Q: What surface of the target, a bacterial flavodoxin, does this minibinder cover?

Target sequence: MNKTAIFYGSSTGNTESVAKQIAKLLNADVFDVADNPVEELKNYDNLIFGASTWGIGDLQDDWDNYISELENTDLSGKVCAIFGLGDGASYADSFVDGIGTIYKAIENKGCKIAGFVETTGYDYEASTAEIDGKFVGLPLDEDNESNLTNDRIDKWVEQLKAEFK

Starting binder: SEEAAHRERIRQQMLARGREQLAVYQRALAALLRSGPSGDPEARREFERQIRIMIPAREEYLRLLEAGRMEAAYQHLKRERREAFDQD

A: It covers the target's loop from W54 to Q60 and the acidic helical stretch from D61 to N72. All structures and binding effects here are predictions from computer models, not measurements.

Q: How does the binder mutant R17Q+Q21E+R82V fare? R17 touches target I67 and pairs with E71, Q21 hydrogen-bonds to target I56's backbone, and R82 grazes target D61.

A: It is predicted to be severely damaging. No reliable bound arrangement emerges. Making the binder more negative against an acidic surface may be responsible.

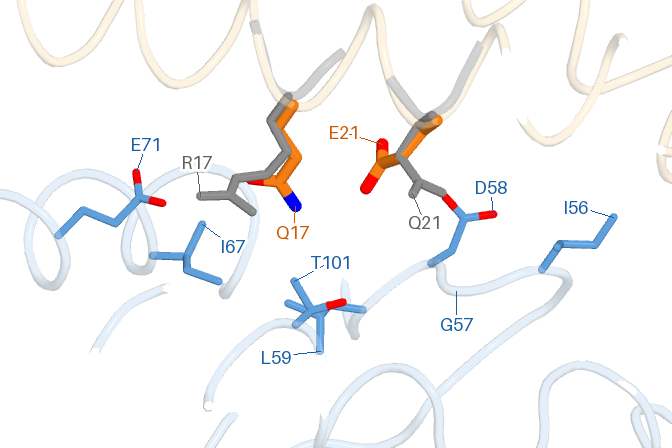
R17Q and Q21E overlaid on the earlier pose near target I56, D58, I67 and E71, with old side chains gray, new ones orange and target residues blue. Here and below, any dashes link polar atoms that lie close in one sampled model; the text goes by what most predictions agree on, which may be fewer bonds.

Q: What about R9I+Q13R+Y74F? R9 grazes target N72, Q13 hydrogen-bonds to it, and Y74 touches target N65 and hydrogen-bonds to D62.

A: This is predicted to strengthen binding and becomes the reference, the design to beat. R13 keeps the N72 bond and adds a salt bridge to target E71, despite nearby K109. F74 lies against target D62 and N65, while I9 stays peripheral. The bridge plausibly helps, but no substitution is isolated.

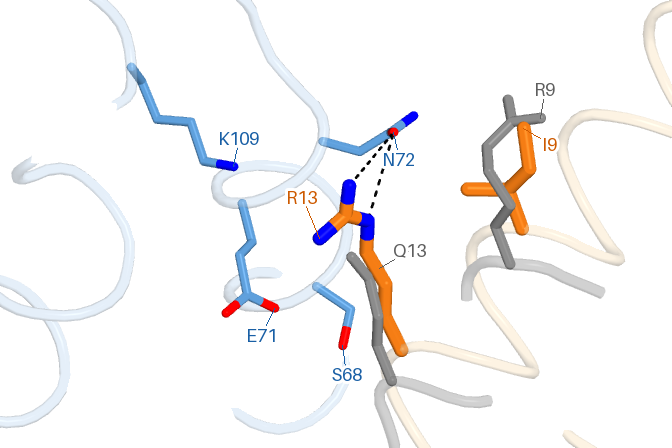
Q13R and R9I with target S68, E71, N72 and K109.

Q: And R17M alone, at the arginine touching target I67 and E71?

A: It is predicted to be tolerated, without a gain, so R17 stays. Methionine gives up the salt bridge but still rests on I67, suggesting that a long nonpolar chain can suffice.

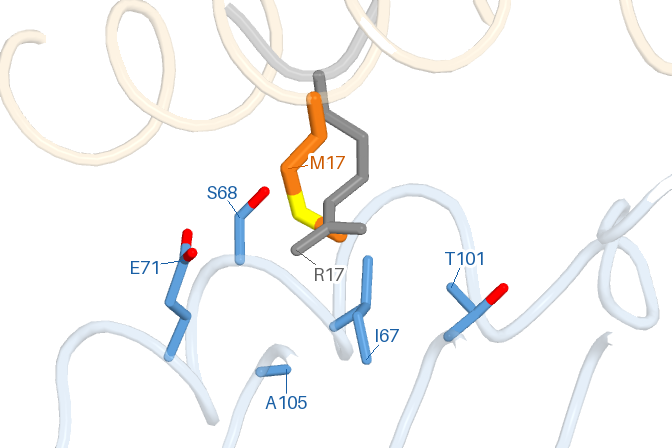
R17M with target I67 and E71.

Q: Q21 bonds to target I56's backbone. What does Q21R do?

A: It is predicted to be advantageous and joins the reference. Arginine keeps that bond while lying against target D58 and forming a salt bridge with it. This pairing probably outweighs the bridges binder R81 loses to target D61 and D64.

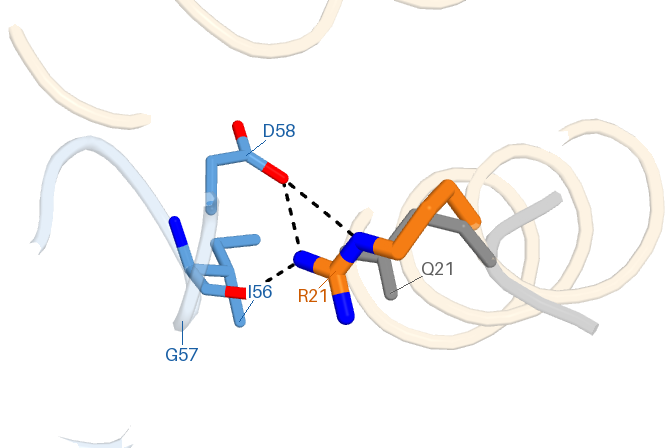
Q21R with target I56, G57 and D58.

Q: How about I10S+R13S+F47A? I10 touches target S68, E69 and N72; R13 touches target S68, E71 and N72; F47 rests on target I56.

A: Binding is predicted to weaken sharply. S13 hydrogen-bonds to target E71, but S10 hardly reaches the target and A47 makes no lasting contact. The smaller side chains probably leave gaps.

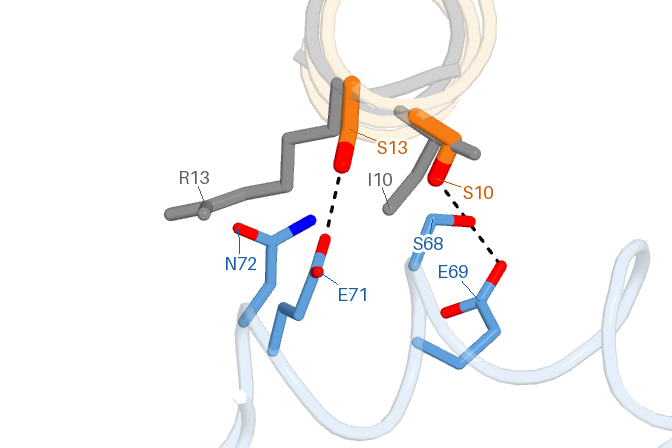
R13S and I10S with target S68, E69, E71 and N72.

Q: And R13Q+R21Q+E59R? The arginines lie against target E71 and D58 respectively, while binder E59 has no stable contact.

A: The mutant is predicted to be highly damaging. Q13 hydrogen-bonds to target N72, Q21 to target I56 and D58, and R59 stays unengaged. Neutral hydrogen bonds may be poor replacements for charge here, though E59R could also contribute.

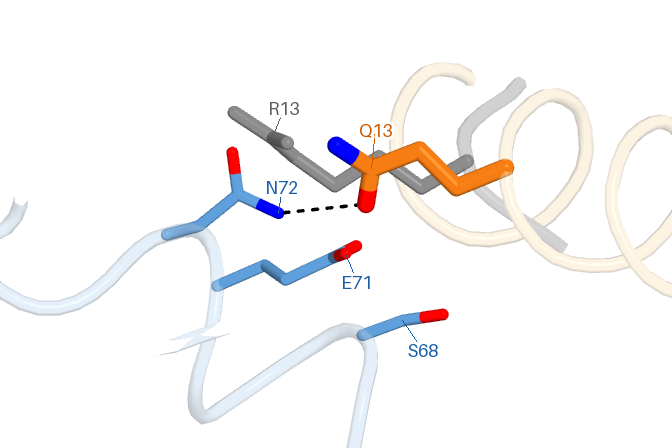
R13Q with target S68, E71 and N72.

Q: What of R21L, replacing the arginine that holds target I56's backbone and D58?

A: It is predicted to weaken binding. Leucine still touches D58 but offers neither hydrogen bond nor charge, so this position apparently needs more than bulk.

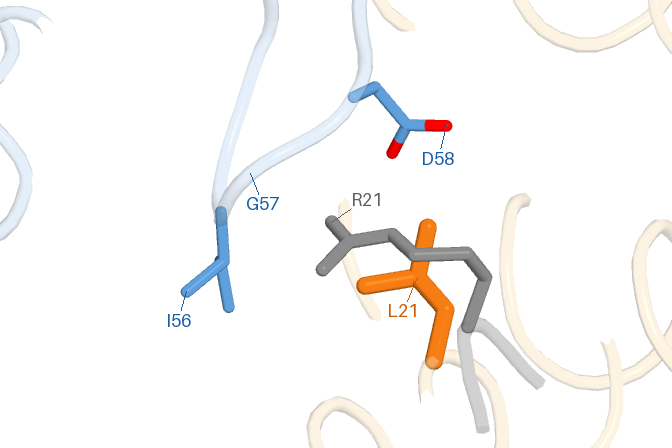
R21L with target I56, G57 and D58.

Q: Consider R13L+R58D+F85Y. R13 spans target S68, E71 and N72, binder R58 pairs with target D58, and F85 covers target W54 and G55.

A: The combination is predicted to be damaging. Y85 adds a hydrogen bond to target D58, but L13 retains only S68, and the new aspartate disengages. Binder R21 also shifts from target D58 to D64. Lost charge pairing around target D58 is a plausible cause.

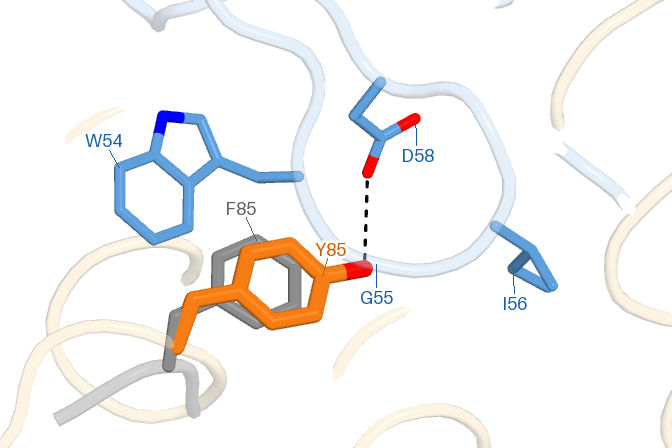
F85Y with target W54, G55, I56 and D58.

Q: I10 sits against target S68, E69 and N72. What happens with I10L?

A: The swap is predicted to weaken binding. Leucine keeps S68 and E69 but misses N72, suggesting that isoleucine's branching fits this spot better.

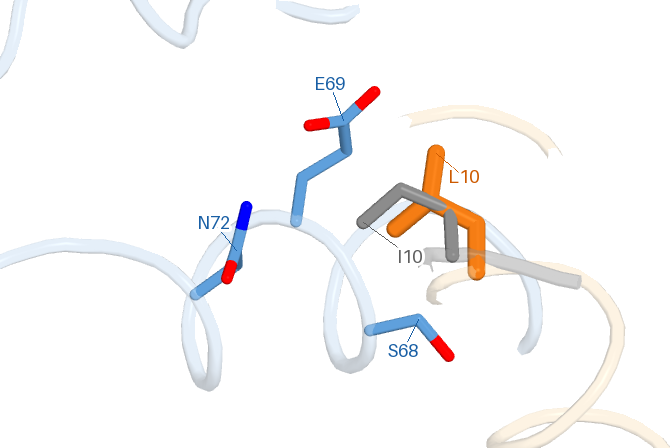
I10L with target S68, E69 and N72.

Q: What about R17N+Y25W+R81S? R17 touches target I67, Y25 hydrogen-bonds to target I56's backbone and D58, and R81 engages target D58, L59 and D61.

A: It is predicted to be very damaging, and the binder finds no dependable placement. Losing tyrosine's hydroxyl and both arginines may undo the hold on the loop and helix, though their shares are unknown.

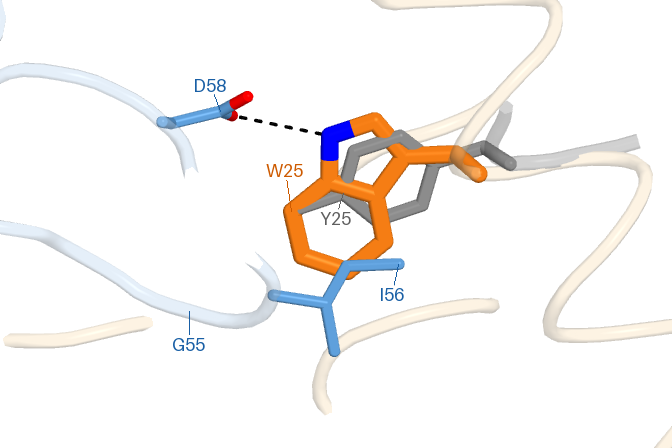
Y25W with target G55, I56 and D58.

Q: And M14Q+R21K+F85S? M14 brushes target N65 and S68, R21 holds target I56 and D58, and F85 covers target W54 and G55.

A: Together they are predicted to weaken binding greatly. K21 reproduces arginine's contacts and Q14 hydrogen-bonds to target N65, but S85 loses touch with the target. The missing aromatic ring is the likeliest cause, although untested alone.

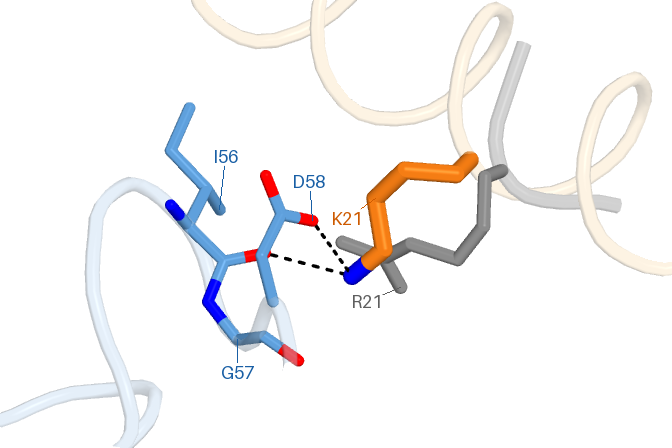
R21K with target I56, G57 and D58.

Q: Binder M54 only skims target D58. How does M54R fare?

A: It is predicted to be severely damaging. Arginine forms a salt bridge with target D61, while binder R13 loses its packing against target E71. These contacts do not explain so large a drop.

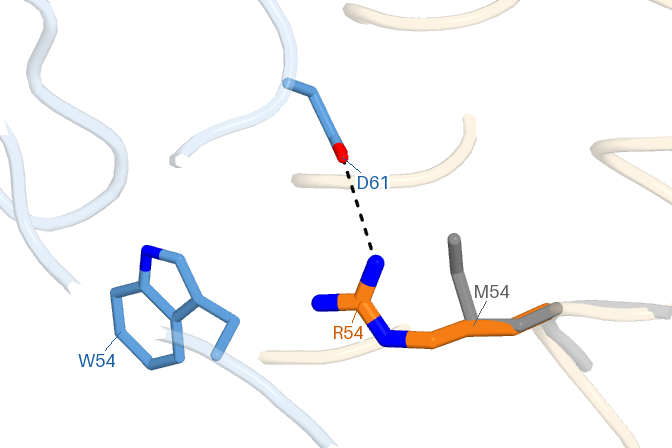
M54R near target W54 and D61, with the old binder overlaid on the new pose.

Q: What about I9M+F47H+Y61E? I9 grazes target N72, F47 rests on target I56, and binder Y61 grazes target D64.

A: This mutant is predicted to be damaging. M9 settles against N72 and E61 makes no lasting contact. H47 and binder V24 both leave target I56, so reduced hydrophobic cover there may be the cost.

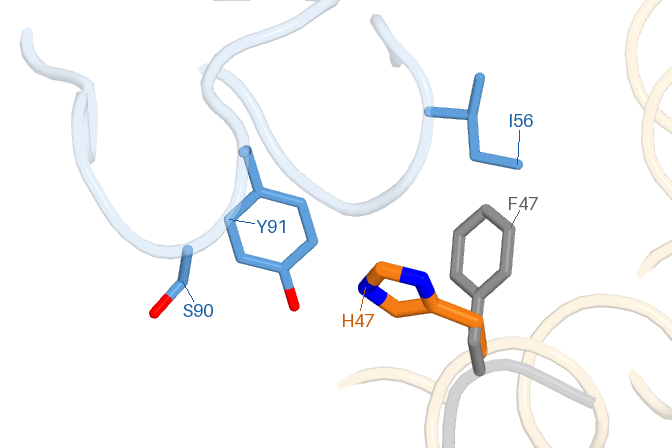
F47H with target I56, S90 and Y91.

Q: And M14K, at the methionine brushing target N65 and S68?

A: It is predicted to strengthen binding and enters the reference. Lysine lies along S68 and hydrogen-bonds to both the side chain and backbone of N65. Its amine probably suits this polar patch better than methionine does, even though binder F85 slips off target W54.

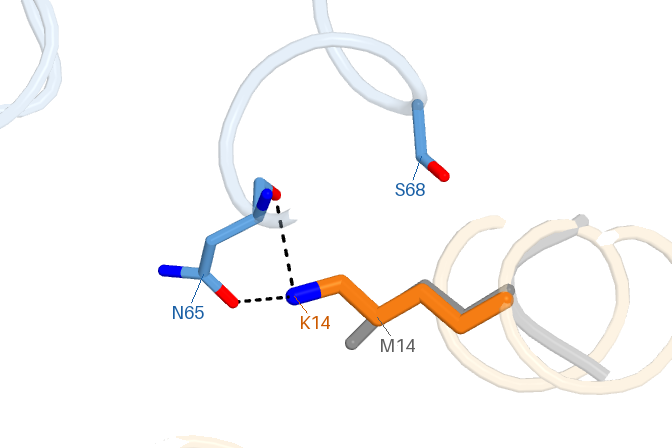
M14K with target N65 and S68.

Q: How about R17H+F74L+F85R? R17 touches target I67 and pairs with E71, F74 touches target N65, and F85 touches target G55.

A: Binding is predicted to weaken substantially. H17 trades its helix contacts for a hydrogen bond to target D64, L74 keeps N65, and R85 moves onto target W54. Uncovering I67 and removing both phenyl rings could each contribute.

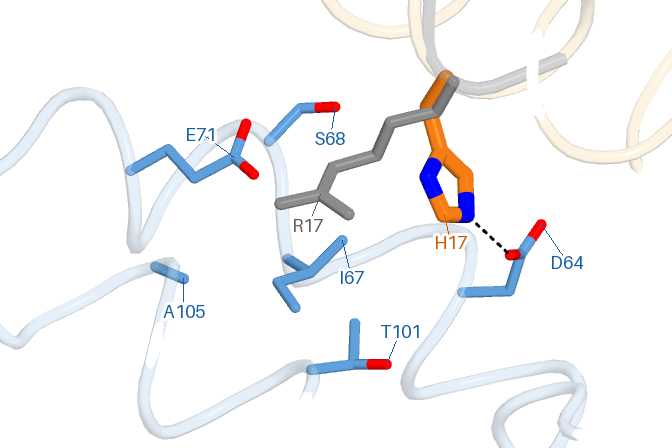
R17H with target D64, I67 and E71.

Q: What does R17D do to the position facing target I67 and E71?

A: It is predicted to be damaging. Aspartate loses both contacts and brings negative charge near target D64. Since methionine is tolerated, lost packing and repulsion probably matter more than the missing salt bridge.

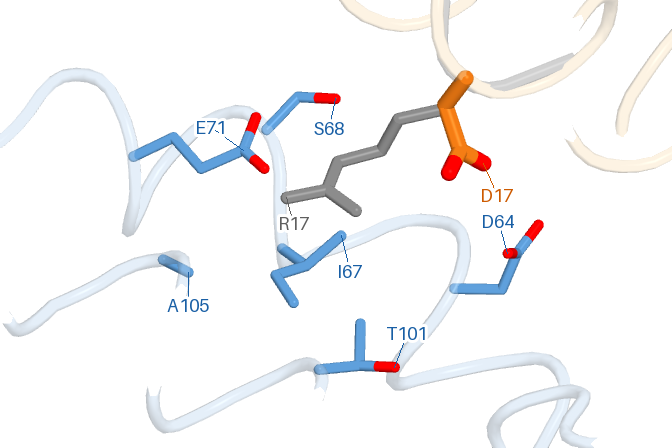
R17D with target D64, I67 and E71.

Q: Q50 has only slight contact with target Y91. What about Q50Y?

A: It is predicted to leave binding about the same and is not kept. Tyrosine rests on target G55 while binder I51 leaves target I56, perhaps an even trade.

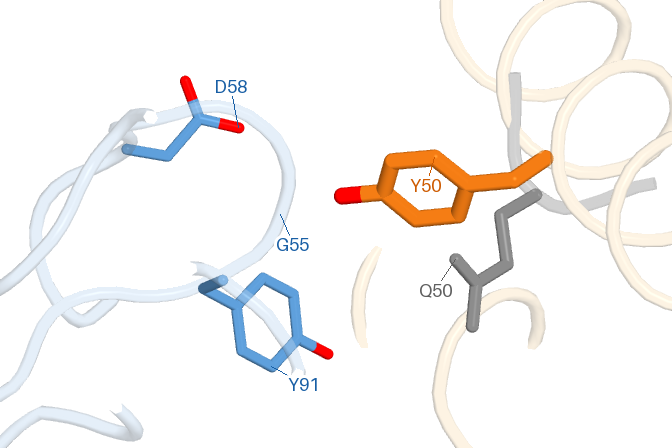
Q50Y with target G55, D58 and Y91.

Q: And F85Y by itself, where phenylalanine touches target G55?

A: It is predicted to be tolerated, with no clear benefit, so F85 stays. Tyrosine covers target W54 and G55 and hydrogen-bonds to D58, but binder R21 stops packing against D58, which may cancel the gain.

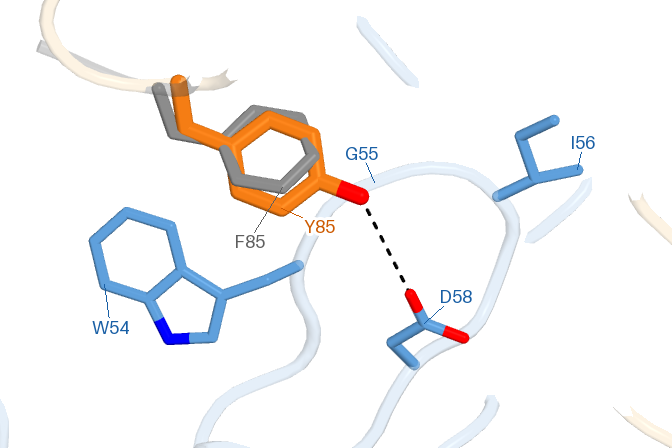
F85Y with target W54, G55, I56 and D58.

Q: Which design comes out best?

A: It is the one carrying R9I+Q13R+M14K+Q21R+Y74F, predicted to bind far more strongly than the start, with a confidently modelled interface.

Final binder: SEEAAHREIIRQRKLARGRERLAVYQRALAALLRSGPSGDPEARREFERQIRIMIPAREEYLRLLEAGRMEAAFQHLKRERREAFDQD

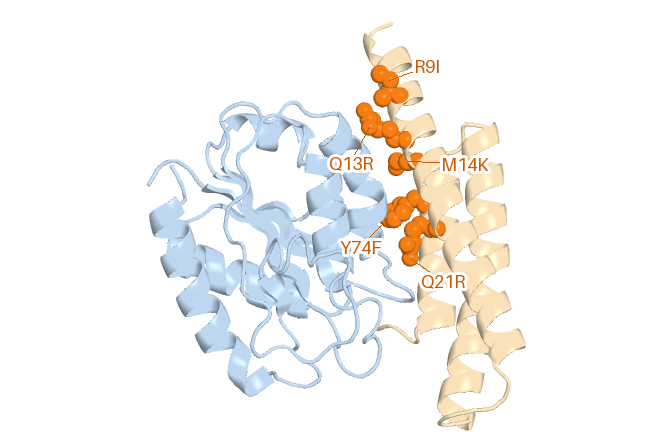
The final complex, with the target pale blue, the binder pale orange and side chains differing from the start as orange spheres.

Q: What does this target want from a binder?

A: Along the target's helix, the predictions favor isoleucine at binder position 10, lysine at 14 to bond with target N65, and a long arginine or methionine at 17 over target I67. At the loop, they favor arginine at 21, reaching target I56's backbone and D58.

Evidence from combined substitutions is less certain. It points to arginine at 13 near target E71, hydrophobic cover of target I56 by binder F47 and its neighbors, an aromatic ring at 85, and keeping binder Y25, R58 and R81 around the loop.

The predictions disfavor acidic side chains facing this surface, shrinking the packing residues, and leucine at 10 or 21. Positive charge helps only in the right place: arginine at binder position 54 is predicted to be highly damaging despite its salt bridge.